Researcher: The target is a thioesterase domain-containing protein from bacteria, and the sequence may be just one domain of it. Thioesterases cut thioester bonds. The binder is a minibinder of 65 residues.

Target sequence: MPEFKFSIPMKVRIDDLNYGNHVGYQIYLVYFQQARIAYLAQFGFSEMNINGYGMIISEANCRYKQELFFGDDIIIECRVSELKSKLFIMDYRIMKAAKICALGFTANMCFDYSKKRAVSLPHDFIRLIQEFEGIENK

Starting binder sequence: SYTLRMLGDLDPGDVEQELVPAELYNEKTGEWKKLYFYWYRENGELKVKMLNEEQAEVKRKEMES

Computed backbone of the complex, before any changes:
Amino acid sequence: MPEFKFSIPMKVRIDDLNYGNHVGYQIYLVYFQQARIAYLAQFGFSEMNINGYGMIISEANCRYKQELFFGDDIIIECRVSELKSKLFIMDYRIMKAAKICALGFTANMCFDYSKKRAVSLPHDFIRLIQEFEGIENK
Amino acid sequence: SYTLRMLGDLDPGDVEQELVPAELYNEKTGEWKKLYFYWYRENGELKVKMLNEEQAEVKRKEMES
């Protein structure tokens, strides 16, 4: 299992449920987003501002292990597991008590809105993430 | 258990609305089905609905009008 140093707590809201009275599958991606936003905020970043750049998610994946229900208290863990020149991979894990409810990842790039293209990850972003996660320079 | 994959790009910070293809894989049966995520922003918050092919086509037409 991947080691996670960062997490946020969350309570499942009634609006998160689908017709079958459990959290809709697509909503887990919003949970990942909440954790990602909080993760980036640790460094003064946001999804619209990583050293002056936005970000694009080029791939998202979620594997469902257990259903979530209204009022559940969950922990959403995330980390950066890989840093490449233009791409950073974030892993996610949703926990309810000691049980894994979901595992996922997003593939993310920094994006230059003025030039309308992906750009190399900013140096300051790379260094801050490497220091926090304890991963090596690439 | 199921695995969900989003099959297209999303700008989570800037998008106002977008249809993104996705697939849902049933690990017990080996079956998958195509669907779409309709991402939209409401009161500054990014939200998402899961749509089948027919629902996605209706939404696509609404977005064009």

Where does the binder sit, and what holds it there?

Modeller: The site combines a target helix, with Tyr25, Gln26, Leu29, Val30, Gln33 and Arg36, and a target strand running from Met55 to Tyr64. Loop residues Glu47, Met48 and Tyr113 lie at one edge. The binder's first strand pairs backbone to backbone with the target strand: Tyr2 with Tyr64, Leu4 with Cys62, Met6 with Ala60. In the loop that follows, Leu10 pairs with Ile57, Asp11 hydrogen-bonds to Tyr113, and Pro12 rests on Glu47, Met55 and Ile57. Binder residues Phe37, Trp39, Val48 and Met50 cover the target helix. Nothing here has been measured: structures and outcomes alike are computed.

Researcher: The starting design is the first template. Take aspartate in place of Ser1 together with aspartate in place of Pro12. How does that variant fare?

Modeller: With both aspartates, the variant ranks far lower, so the template stands. Asp1 merely grazes the target's Tyr64 and Lys65. Asp12 gains a salt bridge with target Arg36 and touches Gln33 and Ile57, but it loses Met55 and brings its negative charge close to Glu47. A likely reason is that a charged side chain replaces nonpolar proline poorly here, though the pair doesn't isolate position 12.

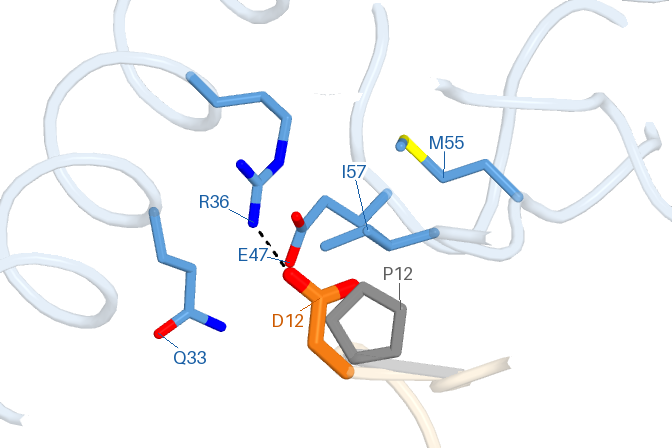
Aspartate in place of the binder's Pro12, near target residues Gln33, Arg36, Glu47, Met55 and Ile57; the old side chain is gray, the new one orange and the target blue. Here and below, any dashes link polar atoms that lie close in one sampled model; only those that persist from model to model count as bonds in the text.

Researcher: Next, asparagine in place of Asp9 and glutamate in place of Lys49?

Modeller: Those two substitutions leave the rank about level, and the template is kept. Asn9 lies against target Ile56 as Asp9 did. Glu49, like Lys49, only skims target Gln26. With contacts this similar, a flat result is unsurprising, even though both substitutions change charge.

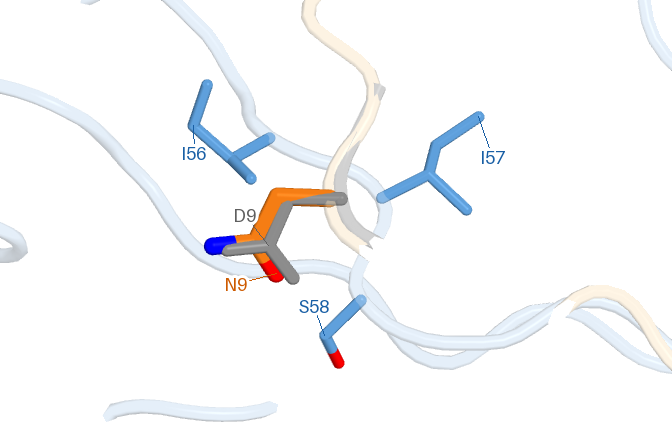
Asparagine in place of the binder's Asp9, with target residues Ile56, Ile57 and Ser58.

Researcher: What about phenylalanine in place of Tyr2, with methionine in place of Trp39?

Modeller: That variant, Phe2 with Met39, ranks far lower, and the template is unchanged. In the template, Tyr2 covers target Tyr25 and pairs with Tyr64, while Trp39 sits on Leu29. The prediction settles on no reliable placement for the variant, so there are no new contacts to compare, and the drop can't be assigned to either substitution.

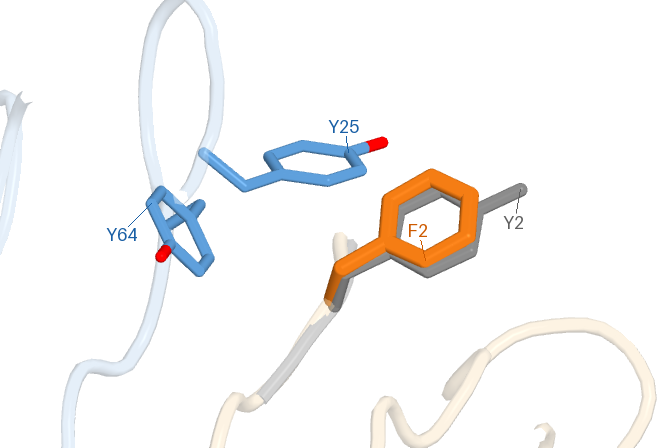
Phenylalanine in place of the binder's Tyr2, with target residues Tyr25 and Tyr64.

Researcher: Position 9 again, now with proline in place of Asp9 and nothing else altered?

Modeller: Proline at position 9 ranks higher, and this variant becomes the template. Pro9 itself touches the target less, just brushing Ile56 and Ile57. Elsewhere, binder Leu4 moves its contact from Tyr25 to Leu29, Met6 also reaches Leu29, and Arg5 lies against Glu59. Losing the negative charge is probably not the whole story, since asparagine loses it too and its variant stays level.

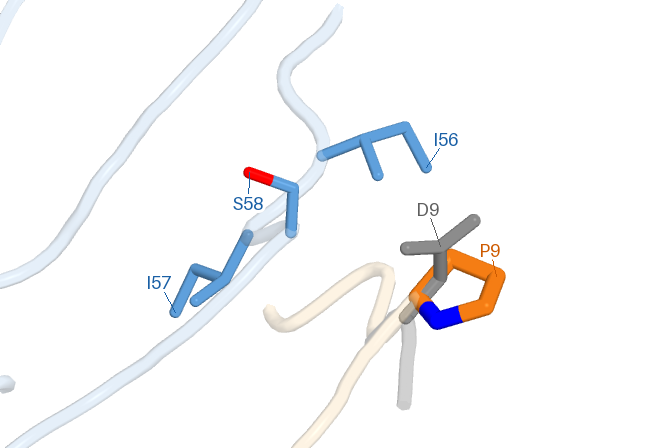
Proline in place of the binder's Asp9, with target residues Ile56, Ile57 and Ser58.

Researcher: On the Pro9 template, consider arginine in place of Tyr2 and phenylalanine in place of Leu10.

Modeller: Arg2 and Phe10 together rank about the same as the template, which is retained. Arg2 still covers target Tyr25 and pairs with Tyr64, and it adds a hydrogen bond to Tyr25. Phe10 keeps the backbone bond with Ile57. Against that, Pro12 loses its contact with Met55, and Glu27 no longer lies against Arg63. Gains and losses may roughly cancel.

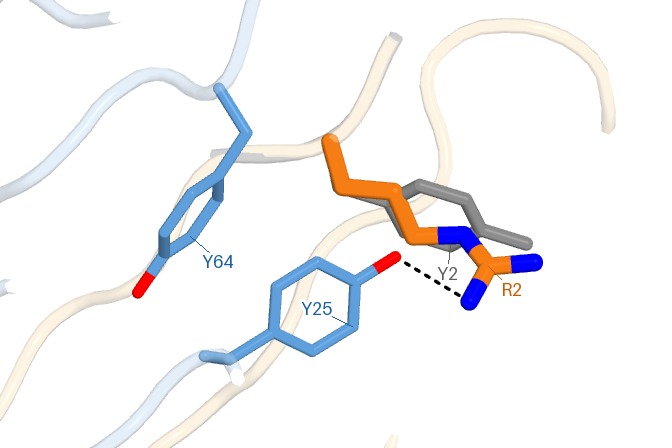
Arginine in place of the binder's Tyr2, with target residues Tyr25 and Tyr64.

Researcher: And proline in place of Leu24 with isoleucine in place of Val48?

Modeller: Pro24 with Ile48 ranks far lower, so nothing is carried forward. Before the change, Leu24 touches target Tyr25 and Val48 touches Gln26. Afterwards the binder has no dependable predicted position. Proline lacks the backbone hydrogen that strands normally use for pairing, so Pro24 may disturb strand 2, but the variant doesn't separate it from Ile48.

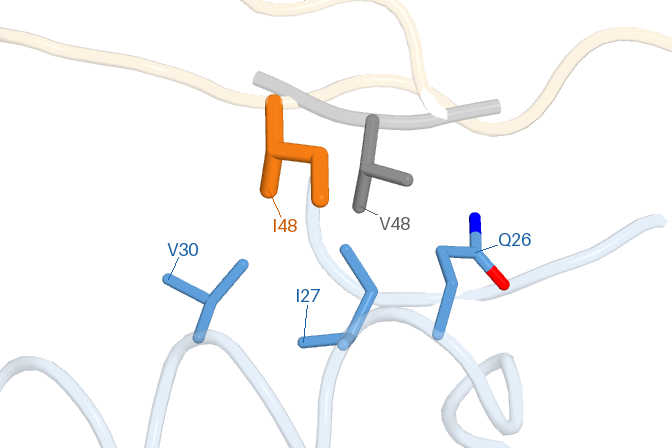
Isoleucine in place of the binder's Val48, with target residues Gln26, Ile27 and Val30.

Researcher: Glutamine in place of Pro12, as a single substitution?

Modeller: Glutamine at position 12 ranks far lower, and the template stays. Gln12 gains a hydrogen bond to target Gln33 and a backbone bond with Met55, and still touches Glu47 and Ile57. What goes is proline's nonpolar contact with Met55. Here the substitution stands alone, so the loss belongs to position 12. It suggests that polarity is unwelcome there even without a charge.

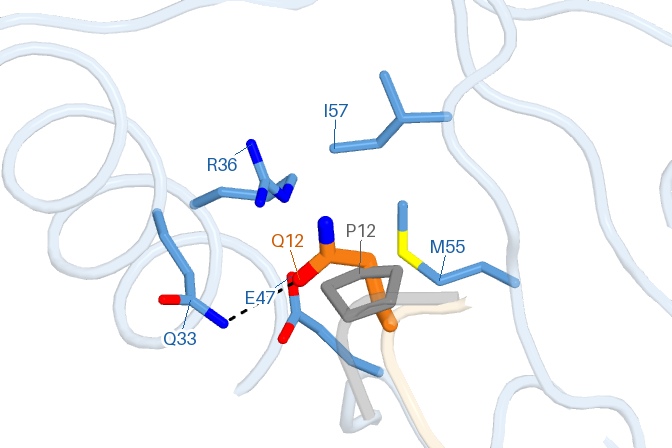
Glutamine in place of the binder's Pro12, with target residues Gln33, Arg36, Glu47, Met55 and Ile57.

Researcher: How about methionine in place of Tyr2 and serine in place of Asp14?

Modeller: The variant with Met2 and Ser14 ranks higher and becomes the template. Met2 keeps both of Tyr2's roles, covering target Tyr25 and pairing with Tyr64. Ser14 is smaller than aspartate and only grazes Met48 and Tyr113, where Asp14 made fuller contact. The listed contacts don't explain the gain, and the two substitutions share it.

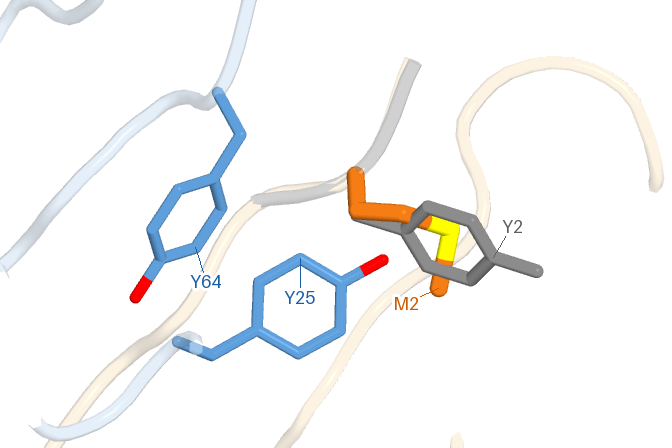
Methionine in place of the binder's Tyr2, with target residues Tyr25 and Tyr64.

Researcher: With Met2, Pro9 and Ser14 now in the template, what of threonine in place of Met6 and serine in place of Val48?

Modeller: Thr6 plus Ser48 ranks far lower, and the template holds. Thr6 keeps its backbone pairing with target Ala60, and its side chain adds a hydrogen bond to that residue's backbone, but contact with Leu29 is gone. Ser48 still touches Gln26, and its backbone bonds to it. Nearby, Arg5 loses its salt bridge with Glu59, and Gly8 its backbone bond with Ser58. Losing methionine's nonpolar bulk may contribute, though neither substitution is isolated.

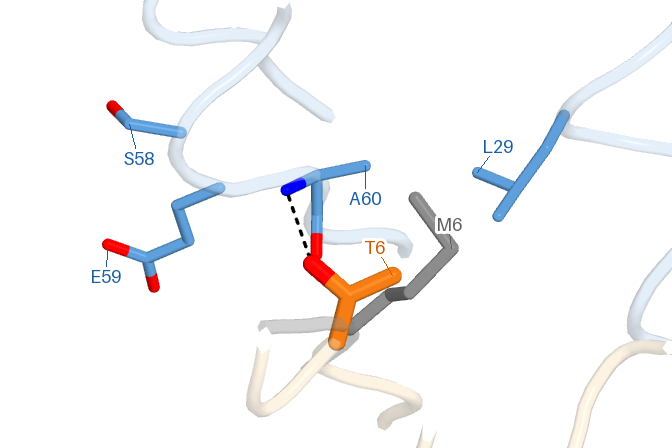
Threonine in place of the binder's Met6, with target residues Leu29, Ser58, Glu59 and Ala60.

Researcher: Aspartate in place of Pro12 once more, this time with serine in place of Gly13?

Modeller: Asp12 with Ser13 ranks lower, so the template is not replaced. Asp12 again forms a salt bridge with target Arg36, sits near the like charge of Glu47, and gives up Met55. Ser13 does add contacts, touching Glu47 and Met48 and hydrogen-bonding to Tyr113. These evidently don't make up for the rest, which fits a preference for a nonpolar residue at position 12.

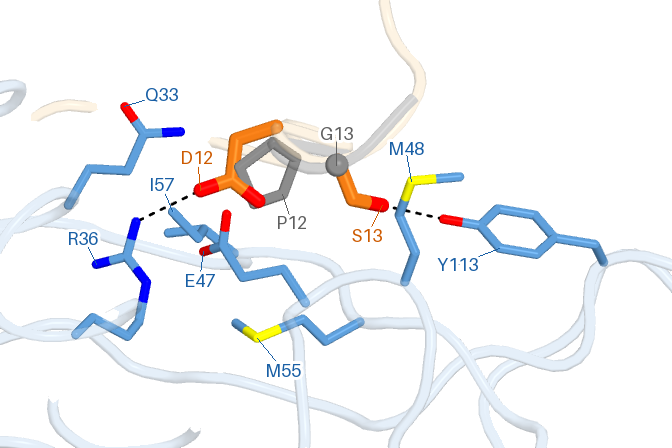
Aspartate in place of the binder's Pro12 and serine in place of Gly13, with target residues Gln33, Arg36, Glu47, Met48, Met55, Ile57 and Tyr113.

Researcher: On strand 4, glutamine in place of Met50, alone?

Modeller: Gln50 ranks about the same as Met50, and the template is kept. The contact with target Tyr25 disappears, while the one with Gln26 remains. A polar side chain is probably acceptable here because its remaining neighbor, Gln26, is polar too.

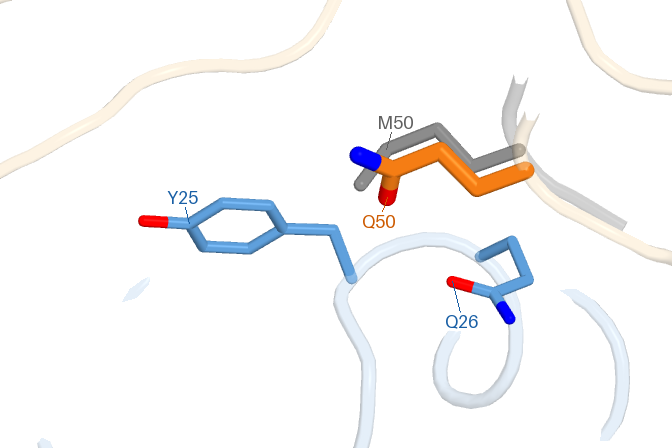
Glutamine in place of the binder's Met50, with target residues Tyr25 and Gln26.

Researcher: Then histidine in place of Pro12, combined with tyrosine in place of Phe37?

Modeller: His12 and Tyr37 together rank far lower, leaving the template as it is. Pro12 had rested on target Glu47, Met55 and Ile57, and Phe37 on Gln26 and Leu29. The variant has no trustworthy predicted pose, so its contacts can't be read. Histidine is another polar replacement for proline, but Tyr37 may share the blame.

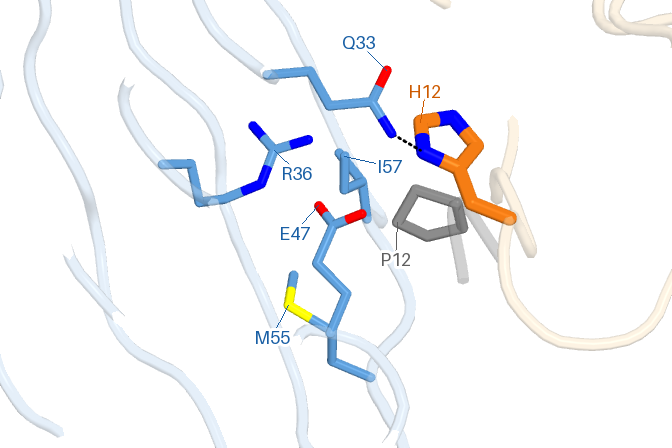
Histidine in place of the binder's Pro12, with target residues Gln33, Arg36, Glu47, Met55 and Ile57.

Researcher: Glutamine in place of Met2, with tryptophan in place of Leu10?

Modeller: Gln2 with Trp10 ranks far lower, and the template remains. Judged by local contacts alone, this looks odd: Gln2 keeps Met2's contacts and adds a hydrogen bond to target Tyr25, while Trp10 keeps its backbone bond with Ile57 and now covers Ile57 and Ala60. One loss appears elsewhere, where binder Trp39 no longer touches Val30. Trp10's bulk may cause strain, but the pair can't show it.

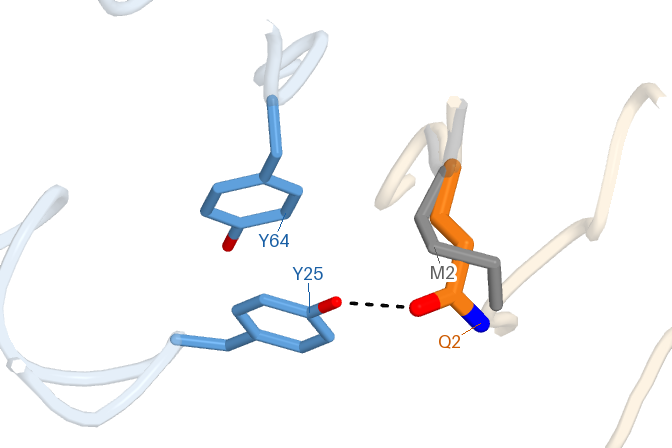
Glutamine in place of the binder's Met2, with target residues Tyr25 and Tyr64.

Researcher: Methionine in place of Leu24 and serine in place of Trp39?

Modeller: Met24 with Ser39 ranks far lower, so the template is unchanged. The whole binder is predicted in a different pose. Met24 leaves target Tyr25 and just brushes Gln42, and Ser39 has no lasting contact where Trp39 had covered Leu29 and Val30. Serine is probably too small and polar to fill tryptophan's place, although Met24 could also contribute.

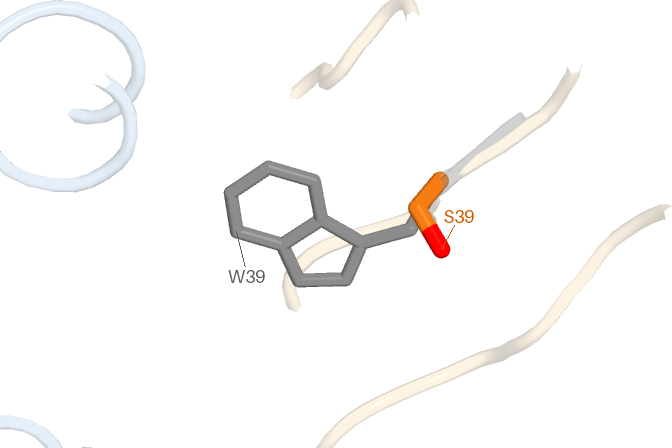
Serine in place of the binder's Trp39, with the old binder laid onto the new pose and no target residue close enough to be drawn.

Researcher: What happens with isoleucine in place of Met2 and phenylalanine in place of Met6?

Modeller: Ile2 plus Phe6 ranks far lower, and the template stays put. Ile2 keeps its earlier contacts and adds target Tyr64. Phe6 still touches Leu29 and Ala60 and pairs with Ala60. Leu4 even gains a bond from its backbone to Asn61 and a contact with Cys62. On the other side, Arg5 comes off Glu59 and Trp39 off Val30. These shifts don't account for so large a drop.

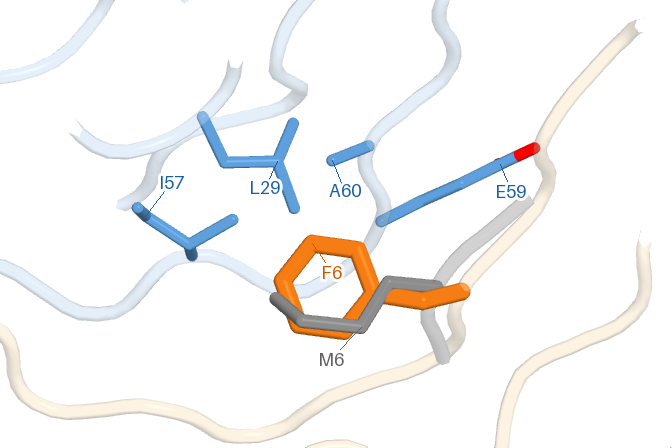
Phenylalanine in place of the binder's Met6, with target residues Leu29, Ile57, Glu59 and Ala60.

Researcher: Now valine in place of Thr3 and leucine in place of Phe37?

Modeller: Val3 with Leu37 ranks higher, and the variant is the new template. Val3 settles against target Arg63, where Thr3 had only light contacts along residues 61 to 64. Leu37, smaller than phenylalanine, merely grazes Gln26 and Leu29. Leu4 regains contact with Tyr25. Firmer contact at position 3 may help, but the credit can't be divided.

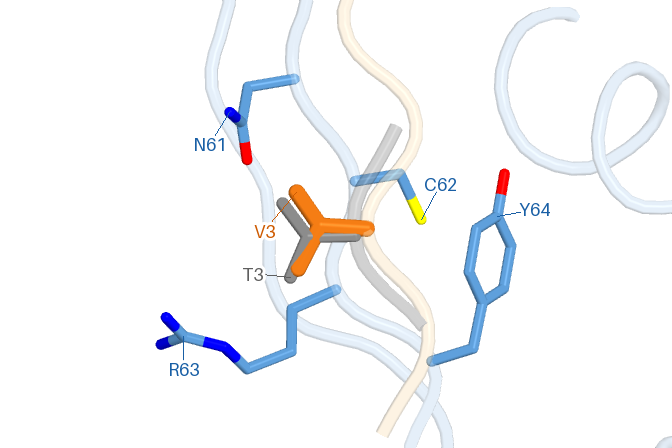
Valine in place of the binder's Thr3, with target residues Asn61, Cys62, Arg63 and Tyr64.

Researcher: The template now holds Met2, Val3, Pro9, Ser14 and Leu37. Where does threonine in place of Ser1 land?

Modeller: Thr1 ranks about the same, so the template is retained. It lies more fully against target Arg63 than Ser1, which only skims Arg63 and Tyr64. One slightly larger side chain at the end of the chain seems to matter little.

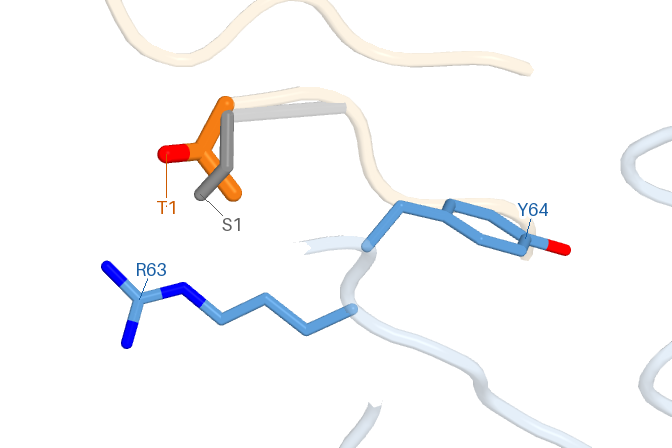
Threonine in place of the binder's Ser1, with target residues Arg63 and Tyr64.

Researcher: Valine in place of Ser14, joined by methionine in place of Leu37?

Modeller: Val14 with Met37 ranks lower, and the template is kept. Both new side chains touch the target more: Val14 rests on Met48 and Tyr113, Met37 on Gln26 and Leu29. Meanwhile Asp11 loses its contact with Ile56. More contact plainly doesn't guarantee a better prediction, and the contacts don't say which substitution costs more.

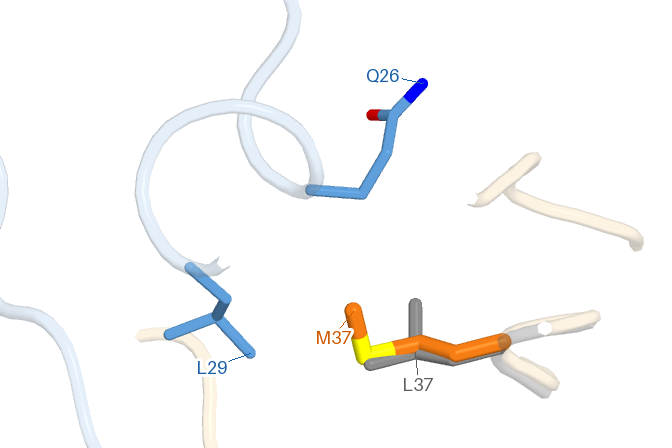
Methionine in place of the binder's Leu37, with target residues Gln26 and Leu29.

Researcher: And isoleucine in place of Met2 with glutamate in place of Lys28?

Modeller: Ile2 and Glu28 together rank about the same, and the template is not replaced. Ile2 touches target Tyr25 and Tyr64 and keeps the backbone pairing. Position 28 has no steady target contact before or after, so its change of charge probably matters little. Asp11 again loses Ile56. Since Ile2 is tolerated here, Phe6 becomes the likelier culprit in the earlier Ile2 variant, though that remains an inference.

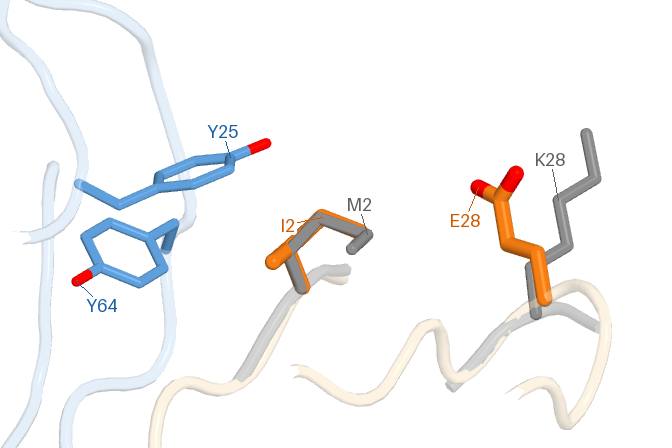
Isoleucine in place of the binder's Met2 and glutamate in place of Lys28, with target residues Tyr25 and Tyr64.

Researcher: Which design stands as the overall best, and how does it compare with the start?

Modeller: It is the template carrying Met2, Val3, Pro9, Ser14 and Leu37. It ranks far higher than the starting design, and its predicted interface is confident. Whether it binds in reality is unknown.

Final binder sequence: SMVLRMLGPLDPGSVEQELVPAELYNEKTGEWKKLYLYWYRENGELKVKMLNEEQAEVKRKEMES

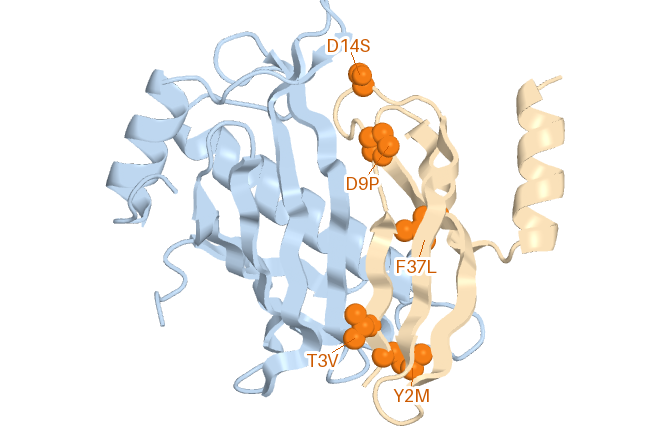
The whole final complex, with the target pale blue, the binder pale orange, and the side chains that differ from the start shown as orange spheres.

Researcher: What, then, does this target want from a binder?

Modeller: The predictions favor a first strand that pairs with the target strand, through positions 2, 4 and 6, continued by Gly8 and Leu10 in the loop. Position 2 is flexible: methionine sits in the best design, and isoleucine or arginine holds level in paired variants. At position 6, methionine is the safer choice, as the variants with threonine and phenylalanine both fall far, each alongside a second substitution.

The clearest lesson is Pro12. Glutamine alone ranks far lower, and every variant with aspartate or histidine there also drops. A compact nonpolar residue is favored beside Met55 and Ile57, and new polar bonds don't compensate. Pro9 is favored too, on the strength of a single substitution.

Over the target helix, the predictions favor keeping Trp39 against Leu29 and Val30, Leu24 against Tyr25, and Val48 against Gln26. Every variant altering them falls far, though always in pairs. Position 37 does well with leucine, and Met50 can become glutamine at no predicted cost.

Charge is best placed where it finds a partner: Arg5 with target Glu59, Glu27 with Arg63, Glu45 with Arg13. What to avoid is polarity at position 12, and judging a substitution by its contact gains alone.